Biochemist: A methionine lies on one strand of this site, a greasy side chain among charged and polar neighbours. The target is large ribosomal subunit protein uL24 from Syntrophotalea carbinolica, and the binder is a nanobody.

Target: MAAKKMHVKKDDMVMVIAGKEKGKTGKIMRVLPGKGRVVVENLNVVKRHTRPNRVNTQGGIVEKEAPLDASNVALVCSACNKPTRTGVRVLEDGTKTRFCKKCNETLDK

Starting nanobody: QLQLVESGGGLVQAGGSMRLSCAASRNVEYYTMGWHRQAPGKQRELVAKILLHVENYADSVKGRFTISRDNTKNTVYLQMNSLKVEDTAVYYCAAFDITYEKYYWGQGTQVTVSS

Predicted starting complex, target first:
């Protein structure tokens, strides 16, 4: 499958707009473009059984963020503090930046 | 309830520097933290705000003021350089909870810039 074009990046603040985590906010830890998914800090936490290792010789249950569908999150604009859709504009030097469609402020500074 | 306490205000000469601090009573990492100010006879205005690593400034203070945060201390700072008499105001710390769309405000600290 071709990688999906992603509207969010690592370190963006996002709000979940659909599903069981709807209404919650968090920081993007990583983006999984091949699957169109994102991992958001402290959201969609699942329990995993770990194998014994040098640090935790007994193993155990740990909690880890599972991926969320990127279509279920919206970027939170730092300028207007609201979940928003984004556009792309080309700057004078030819670089592309995202902008907030609600307040028109540049998001990639 | 979230409590915000400002400190660091006072009297300073024009061209001088001052650093404001805002201590939060609990973790505010995912809040939009900010500084607003209100001069006599004027409306309260945004000075600077920060969400995660992204900073936003009012045009009147760009290049002179810097907002920063230390999440381990639940504290937000405003470094004010090249102060002007026009910067004289009561400065308020604000926290905005994006999830619940709710503002929390401190009591304010006076900054007075004399010529």
């Amino acid at each position: 499958m071709a990688a999906k074009k992603m509207h969010v990046k690592k370190d963006d603040m996002v709000m979940v707009i659909a599903g069981k985590e709807k209404g919650k906010t968090g920081k993007i830890m990583r983006v999984l473009p091949g699957k169109g998914r994102v991992v958001v800090e402290n959201l969609n936490v699942v329990k995993r059984h770990t194998r014994p290792n040098r640090v935790n010789t007994q193993g155990g249950i740990v909690e880890k963020e599972a991926p969320l569908d990127a279509s279920n999150v919206a970027l939170v604009c730092s300028a207007c503090n609201k979940p928003t859709r984004t556009g792309v504009r080309v700057l004078e030097d030819g670089t592309k930046t995202r902008f907030c469609k609600k307040c028109n402020e540049t998001l990639d500074k | 309830q979230l409590q915000l306490v400002e400190s660091g205000g006072g009297l300073v000469q024009a061209g001088g520097s001052m650093r404001l601090s805002c201590a939060a009573s609990r973790n505010v990492e995912y809040y939009t933290m900010g500084w607003h100010r209100q001069a006599p006879g004027k409306q309260r205005e945004l000075v600077a705000k920060i969400l995660l690593h992204v900073e936003n400034y009012a045009d009147s203070v760009k290049g002179r003021f810097t907002i920063s945060r230390d999440n381990t201390k639940n504290t937000v700072y405003l470094q004010m350089n090249s102060l002007k008499v026009e910067d004289t105001a009561v400065y308020y710390c604000a926290a905005f909870d994006i999830t619940y769309e709710k503002y929390y405000w401190g009591q304010g600290t006076q900054v007075t810039v004399s010529s």

Structural biologist: Every structure and outcome here is computed, with no experimental measurement behind it. Each mutant is compared with the reference, meaning the best design so far. Numbering is sequential along each chain and follows no antibody scheme.

Biochemist: Is there any binding penalty from D97N?

Structural biologist: Yes, a large predicted one. D97, in CDR3, has no lasting contact with the target, yet the mutant cannot be placed reliably. The aspartate may support the loop's shape, but the contacts don't explain the loss.

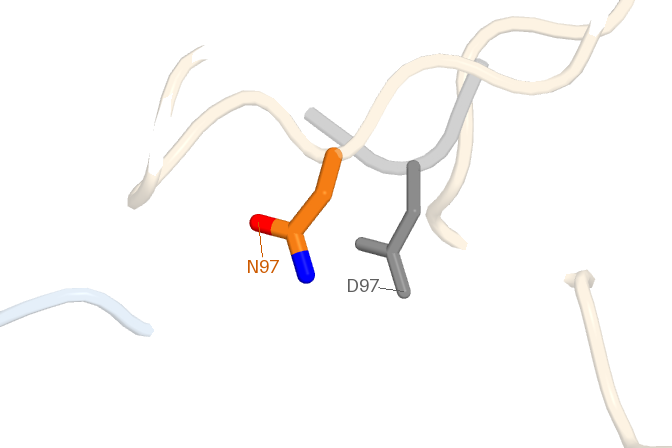
D97N, with no target residue near enough to draw; close-ups show the old side chain in gray, the new in orange and target residues in blue. Only one of the repeated predictions is pictured each time, with dashes for its possible hydrogen bonds; the text follows the consensus of the predictions, so the two can differ.

Biochemist: Briefly, how does I98Q change binding?

Structural biologist: It sharply erodes predicted binding. I98, in CDR3, rests against the target's V76, and with glutamine no convincing complex emerges. A polar amide is probably a poor partner for valine's hydrocarbon side chain.

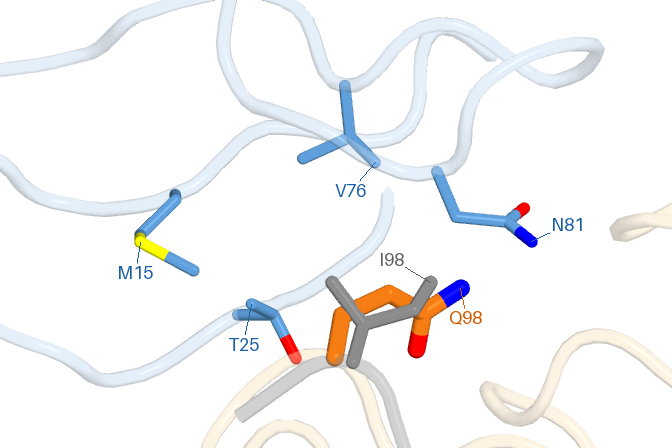
I98Q with target residues M15, T25, V76 and N81.

Biochemist: I need a binder at least as good as the reference. Does T32S clear that bar?

Structural biologist: Yes, it is predicted to surpass it by far, and becomes the reference. In CDR1, T32 both touches and hydrogen-bonds to the target's N81; serine keeps just the hydrogen bond. Meanwhile, the binder's T99 shifts its hydrogen bond from target T25 to the backbone of G23. Shedding a methyl group while keeping the hydroxyl may let the loops settle better.

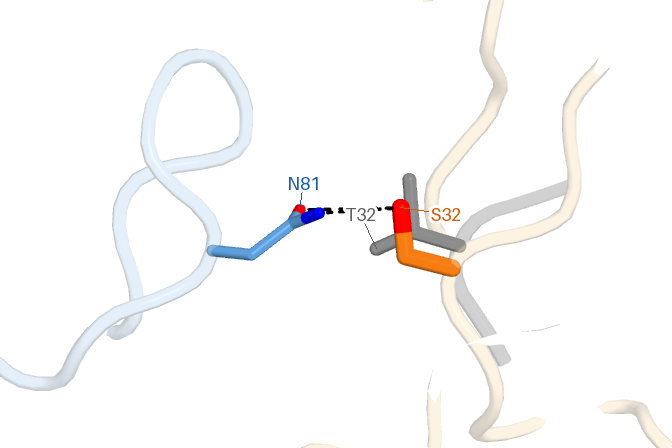
T32S with the target's N81.

Biochemist: Is N56Y an improvement?

Structural biologist: No, a predicted regression. In the current reference, N56 of CDR2 hydrogen-bonds to the target's backbone at S78. Tyrosine instead lies against the target's A79 and E105, and that packing apparently fails to repay the lost bond.

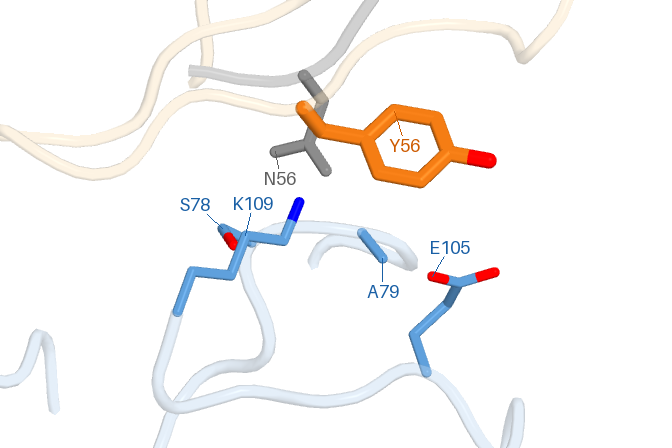
N56Y with target residues S78, A79, E105 and K109.

Biochemist: E29K: keep or toss?

Structural biologist: Keep; modelled binding improves. E29, in CDR1, puts a negative charge close to the target's E41, which is also negative. Lysine turns that likely repulsion into a salt bridge. The reference now carries both T32S and E29K.

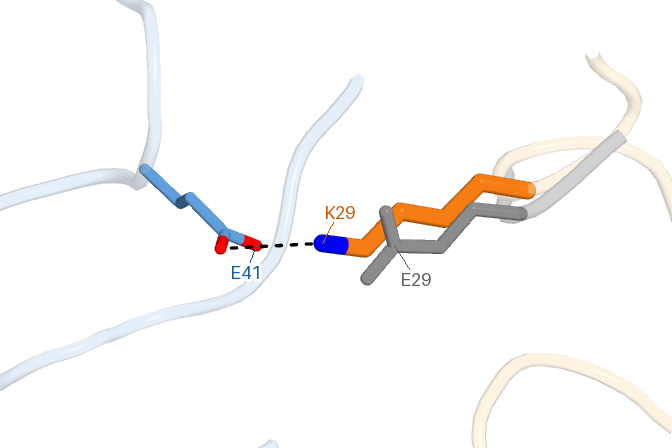
E29K with the target's E41.

Biochemist: Does Y30Q cost any binding?

Structural biologist: No cost is predicted, and no bonus either, so Y30 stays. This CDR1 tyrosine lies against the target's M13 and G26 and hydrogen-bonds to E41 and N42. Glutamine bonds instead to the target's T25, including its backbone. The two sets of contacts seem to be worth about the same.

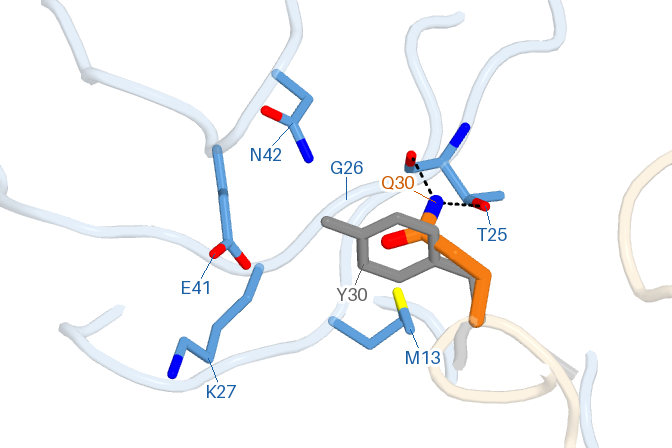
Y30Q with target residues M13, T25, G26, K27, E41 and N42.

Biochemist: What does L51G do to binding?

Structural biologist: It is expected to weaken it severely. L51, in CDR2, nestles against the target's M13 and S78, and the glycine mutant has no dependable binding orientation. Removing the side chain probably leaves a gap and may also loosen the loop.

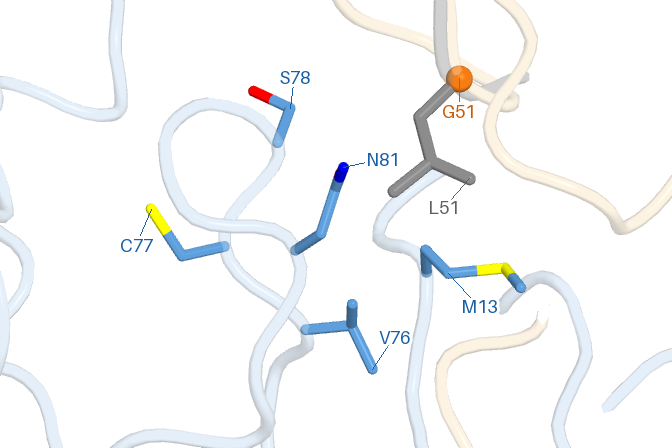
L51G laid onto the reference's pose, with target residues M13, V76, C77, S78 and N81.

Biochemist: Does I98M at least match the reference?

Structural biologist: No, it falls far short in the prediction. Methionine retains the contact with target V76 and also reaches M13, but the binder's H53 loses touch with target D11. Taken with I98Q, this suggests that isoleucine's compact, branched shape matters, and that being hydrophobic is not enough.

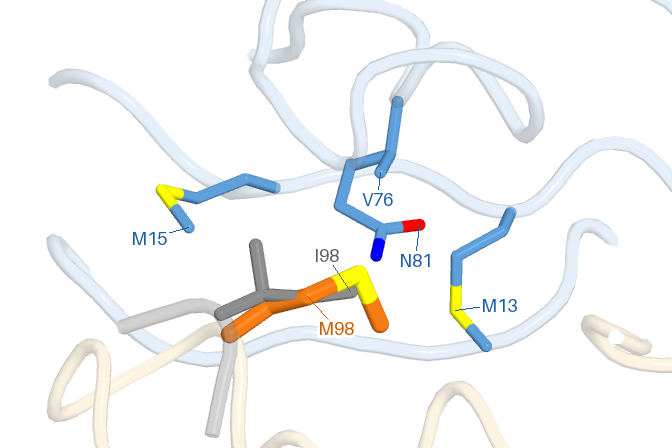
I98M with target residues M13, M15, V76 and N81.

Biochemist: Does L51F improve binding?

Structural biologist: No, it is a large computed regression. Where leucine meets the target's M13 and S78, phenylalanine leaves the whole docking uncertain. Since glycine also fails, the space probably suits a medium-sized aliphatic side chain, with too little room for a rigid ring.

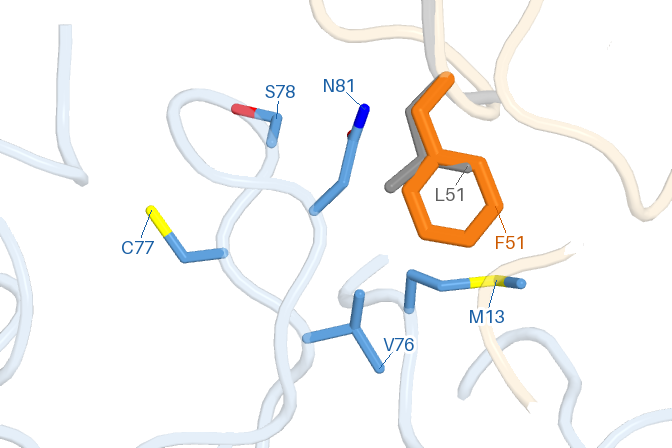
L51F laid onto the reference's pose, with target residues M13, V76, C77, S78 and N81.

Biochemist: Would you keep or toss K29G?

Structural biologist: Toss; predicted binding worsens. Glycine gives up the salt bridge to target E41 and makes no consistent contact in return. The binder's T99 also loses its bond to the backbone of target G23. Lysine therefore seems to contribute more than the mere absence of a negative charge.

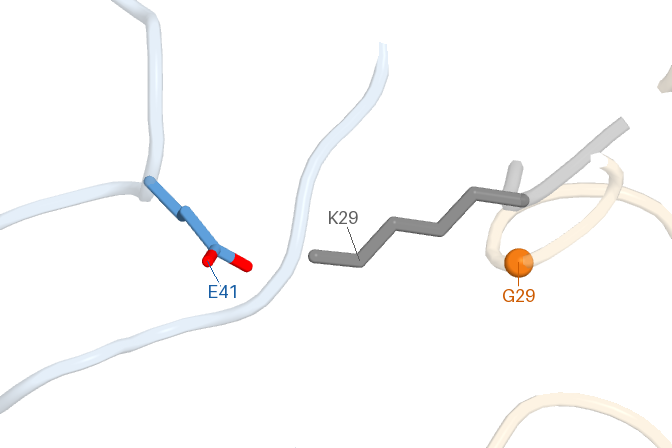
K29G with the target's E41.

Biochemist: Any penalty from K49R?

Structural biologist: Yes, a penalty is predicted. K49, in CDR2, leans on the target's A79 and hydrogen-bonds to its backbone. Arginine preserves that bond, but its packing moves to the target's N81. The charge is unchanged, so the broader guanidinium group may simply fit less well.

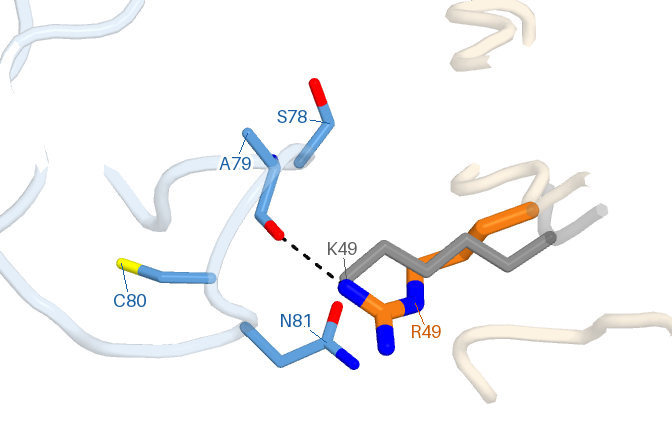
K49R with target residues S78, A79, C80 and N81.

Biochemist: What is the effect of F96S?

Structural biologist: Modelled binding drops steeply. The ring of F96, in CDR3, sits against the target's N81, and with serine there is no trustworthy arrangement of the two proteins. A small polar side chain presumably cannot replace that broad surface.

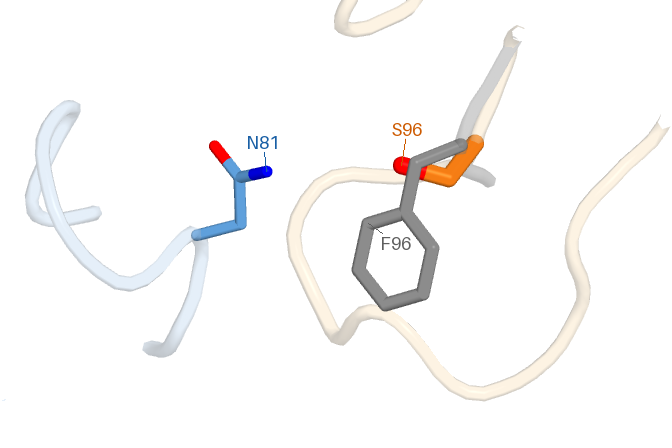
F96S laid onto the reference's pose, with the target's N81.

Biochemist: Is S32L at least as good as the reference?

Structural biologist: No, it is predicted to be far worse. Leucine has no hydroxyl to reproduce serine's hydrogen bond to target N81, and the mutant finds no reliable placement. Serine outranks both threonine and leucine, which suggests a tight spot suited to a small polar group.

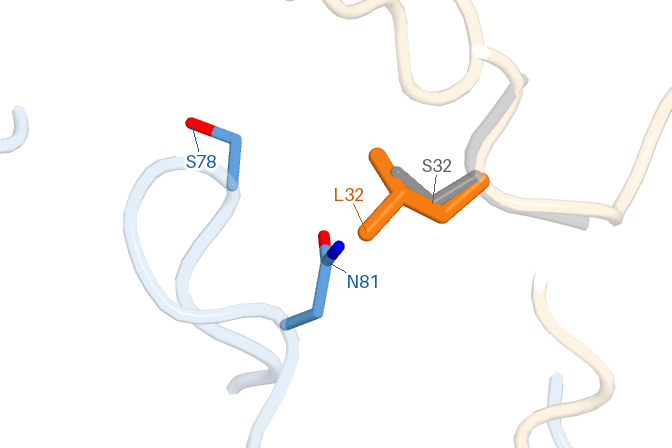
S32L laid onto the reference's pose, with target residues S78 and N81.

Biochemist: Is L52Y a step forward?

Structural biologist: No, a long step back in predicted binding. L52, in CDR2, touches the target's M13 and K27, whereas the tyrosine mutant yields no well-defined complex. The larger ring may not fit where leucine does.

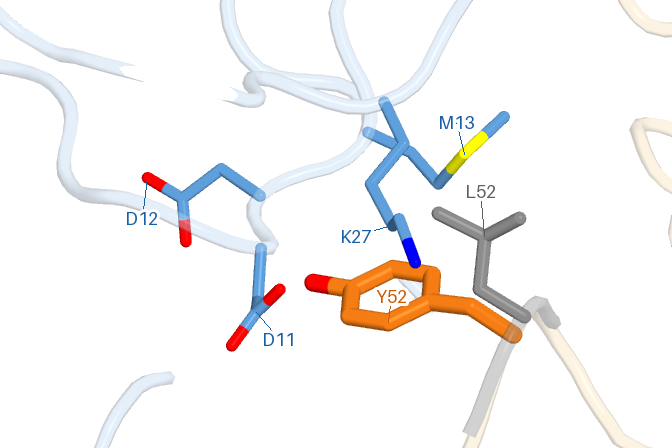
L52Y with target residues D11, D12, M13 and K27.

Biochemist: And L52D, keep or toss?

Structural biologist: Toss; computed binding is much worse. Aspartate still touches the target's M13 and K27, and even forms a salt bridge with K27, but the binder's H53 loses its contact with target D11. Placing a charge beside methionine, near the target's acidic D11 and D12, may cost more than the bridge returns. Both substitutions here point to a preference for leucine's size and nonpolar character.

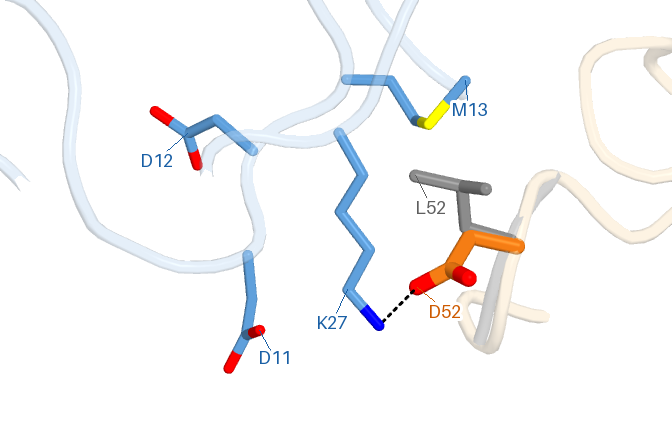
L52D with target residues D11, D12, M13 and K27.

Biochemist: Does T99Q carry a penalty?

Structural biologist: None is predicted, nor any gain, so T99 stays. This CDR3 threonine touches the target's G23 and hydrogen-bonds to its backbone. Glutamine drops the bond but lies along both G23 and K24 of the target, which may compensate.

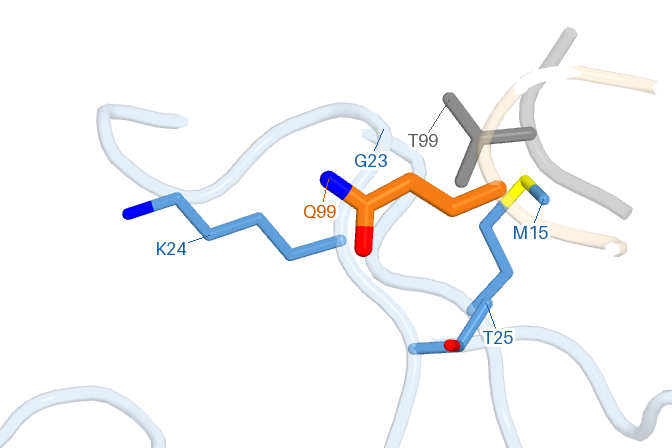
T99Q with target residues M15, G23, K24 and T25.

Biochemist: Which design comes out best overall?

Structural biologist: The one carrying E29K and T32S. Its predicted binding is far better than the starting nanobody's, although confidence in the modelled interface is only moderate.

Final nanobody: QLQLVESGGGLVQAGGSMRLSCAASRNVKYYSMGWHRQAPGKQRELVAKILLHVENYADSVKGRFTISRDNTKNTVYLQMNSLKVEDTAVYYCAAFDITYEKYYWGQGTQVTVSS

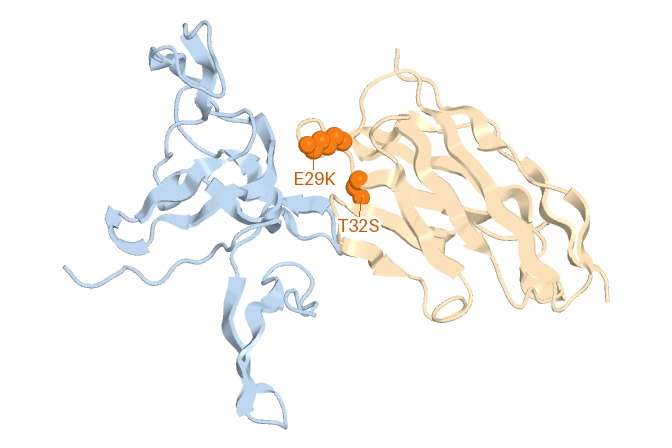
The whole final complex, with the target in pale blue, the binder in pale orange and the substituted side chains, K29 and S32, as orange spheres.

Biochemist: So what does this target want from a binder?

Structural biologist: The predictions favor branched, nonpolar side chains over the target's M13 and V76: leucine at binder positions 51 and 52, and isoleucine at 98. Around the target's N81, they favor a small hydrogen-bonding serine at binder position 32 and the ring of F96. The binder's K49 and N56 bond to the target's backbone at A79 and S78, while a positive charge at binder position 29 complements target E41. The binder's D97 is best retained despite its lack of steady contact, whereas positions 30 and 99 each accept glutamine.

They disfavor extra bulk at binder positions 32, 49, 51, 52 and 56, stripping down the side chains at 51 or 96, and longer, more flexible ones at 98. Negative charge is best avoided at 29 and 52. In these models, a new contact or salt bridge is no guarantee of better binding when it replaces a side chain that already fits.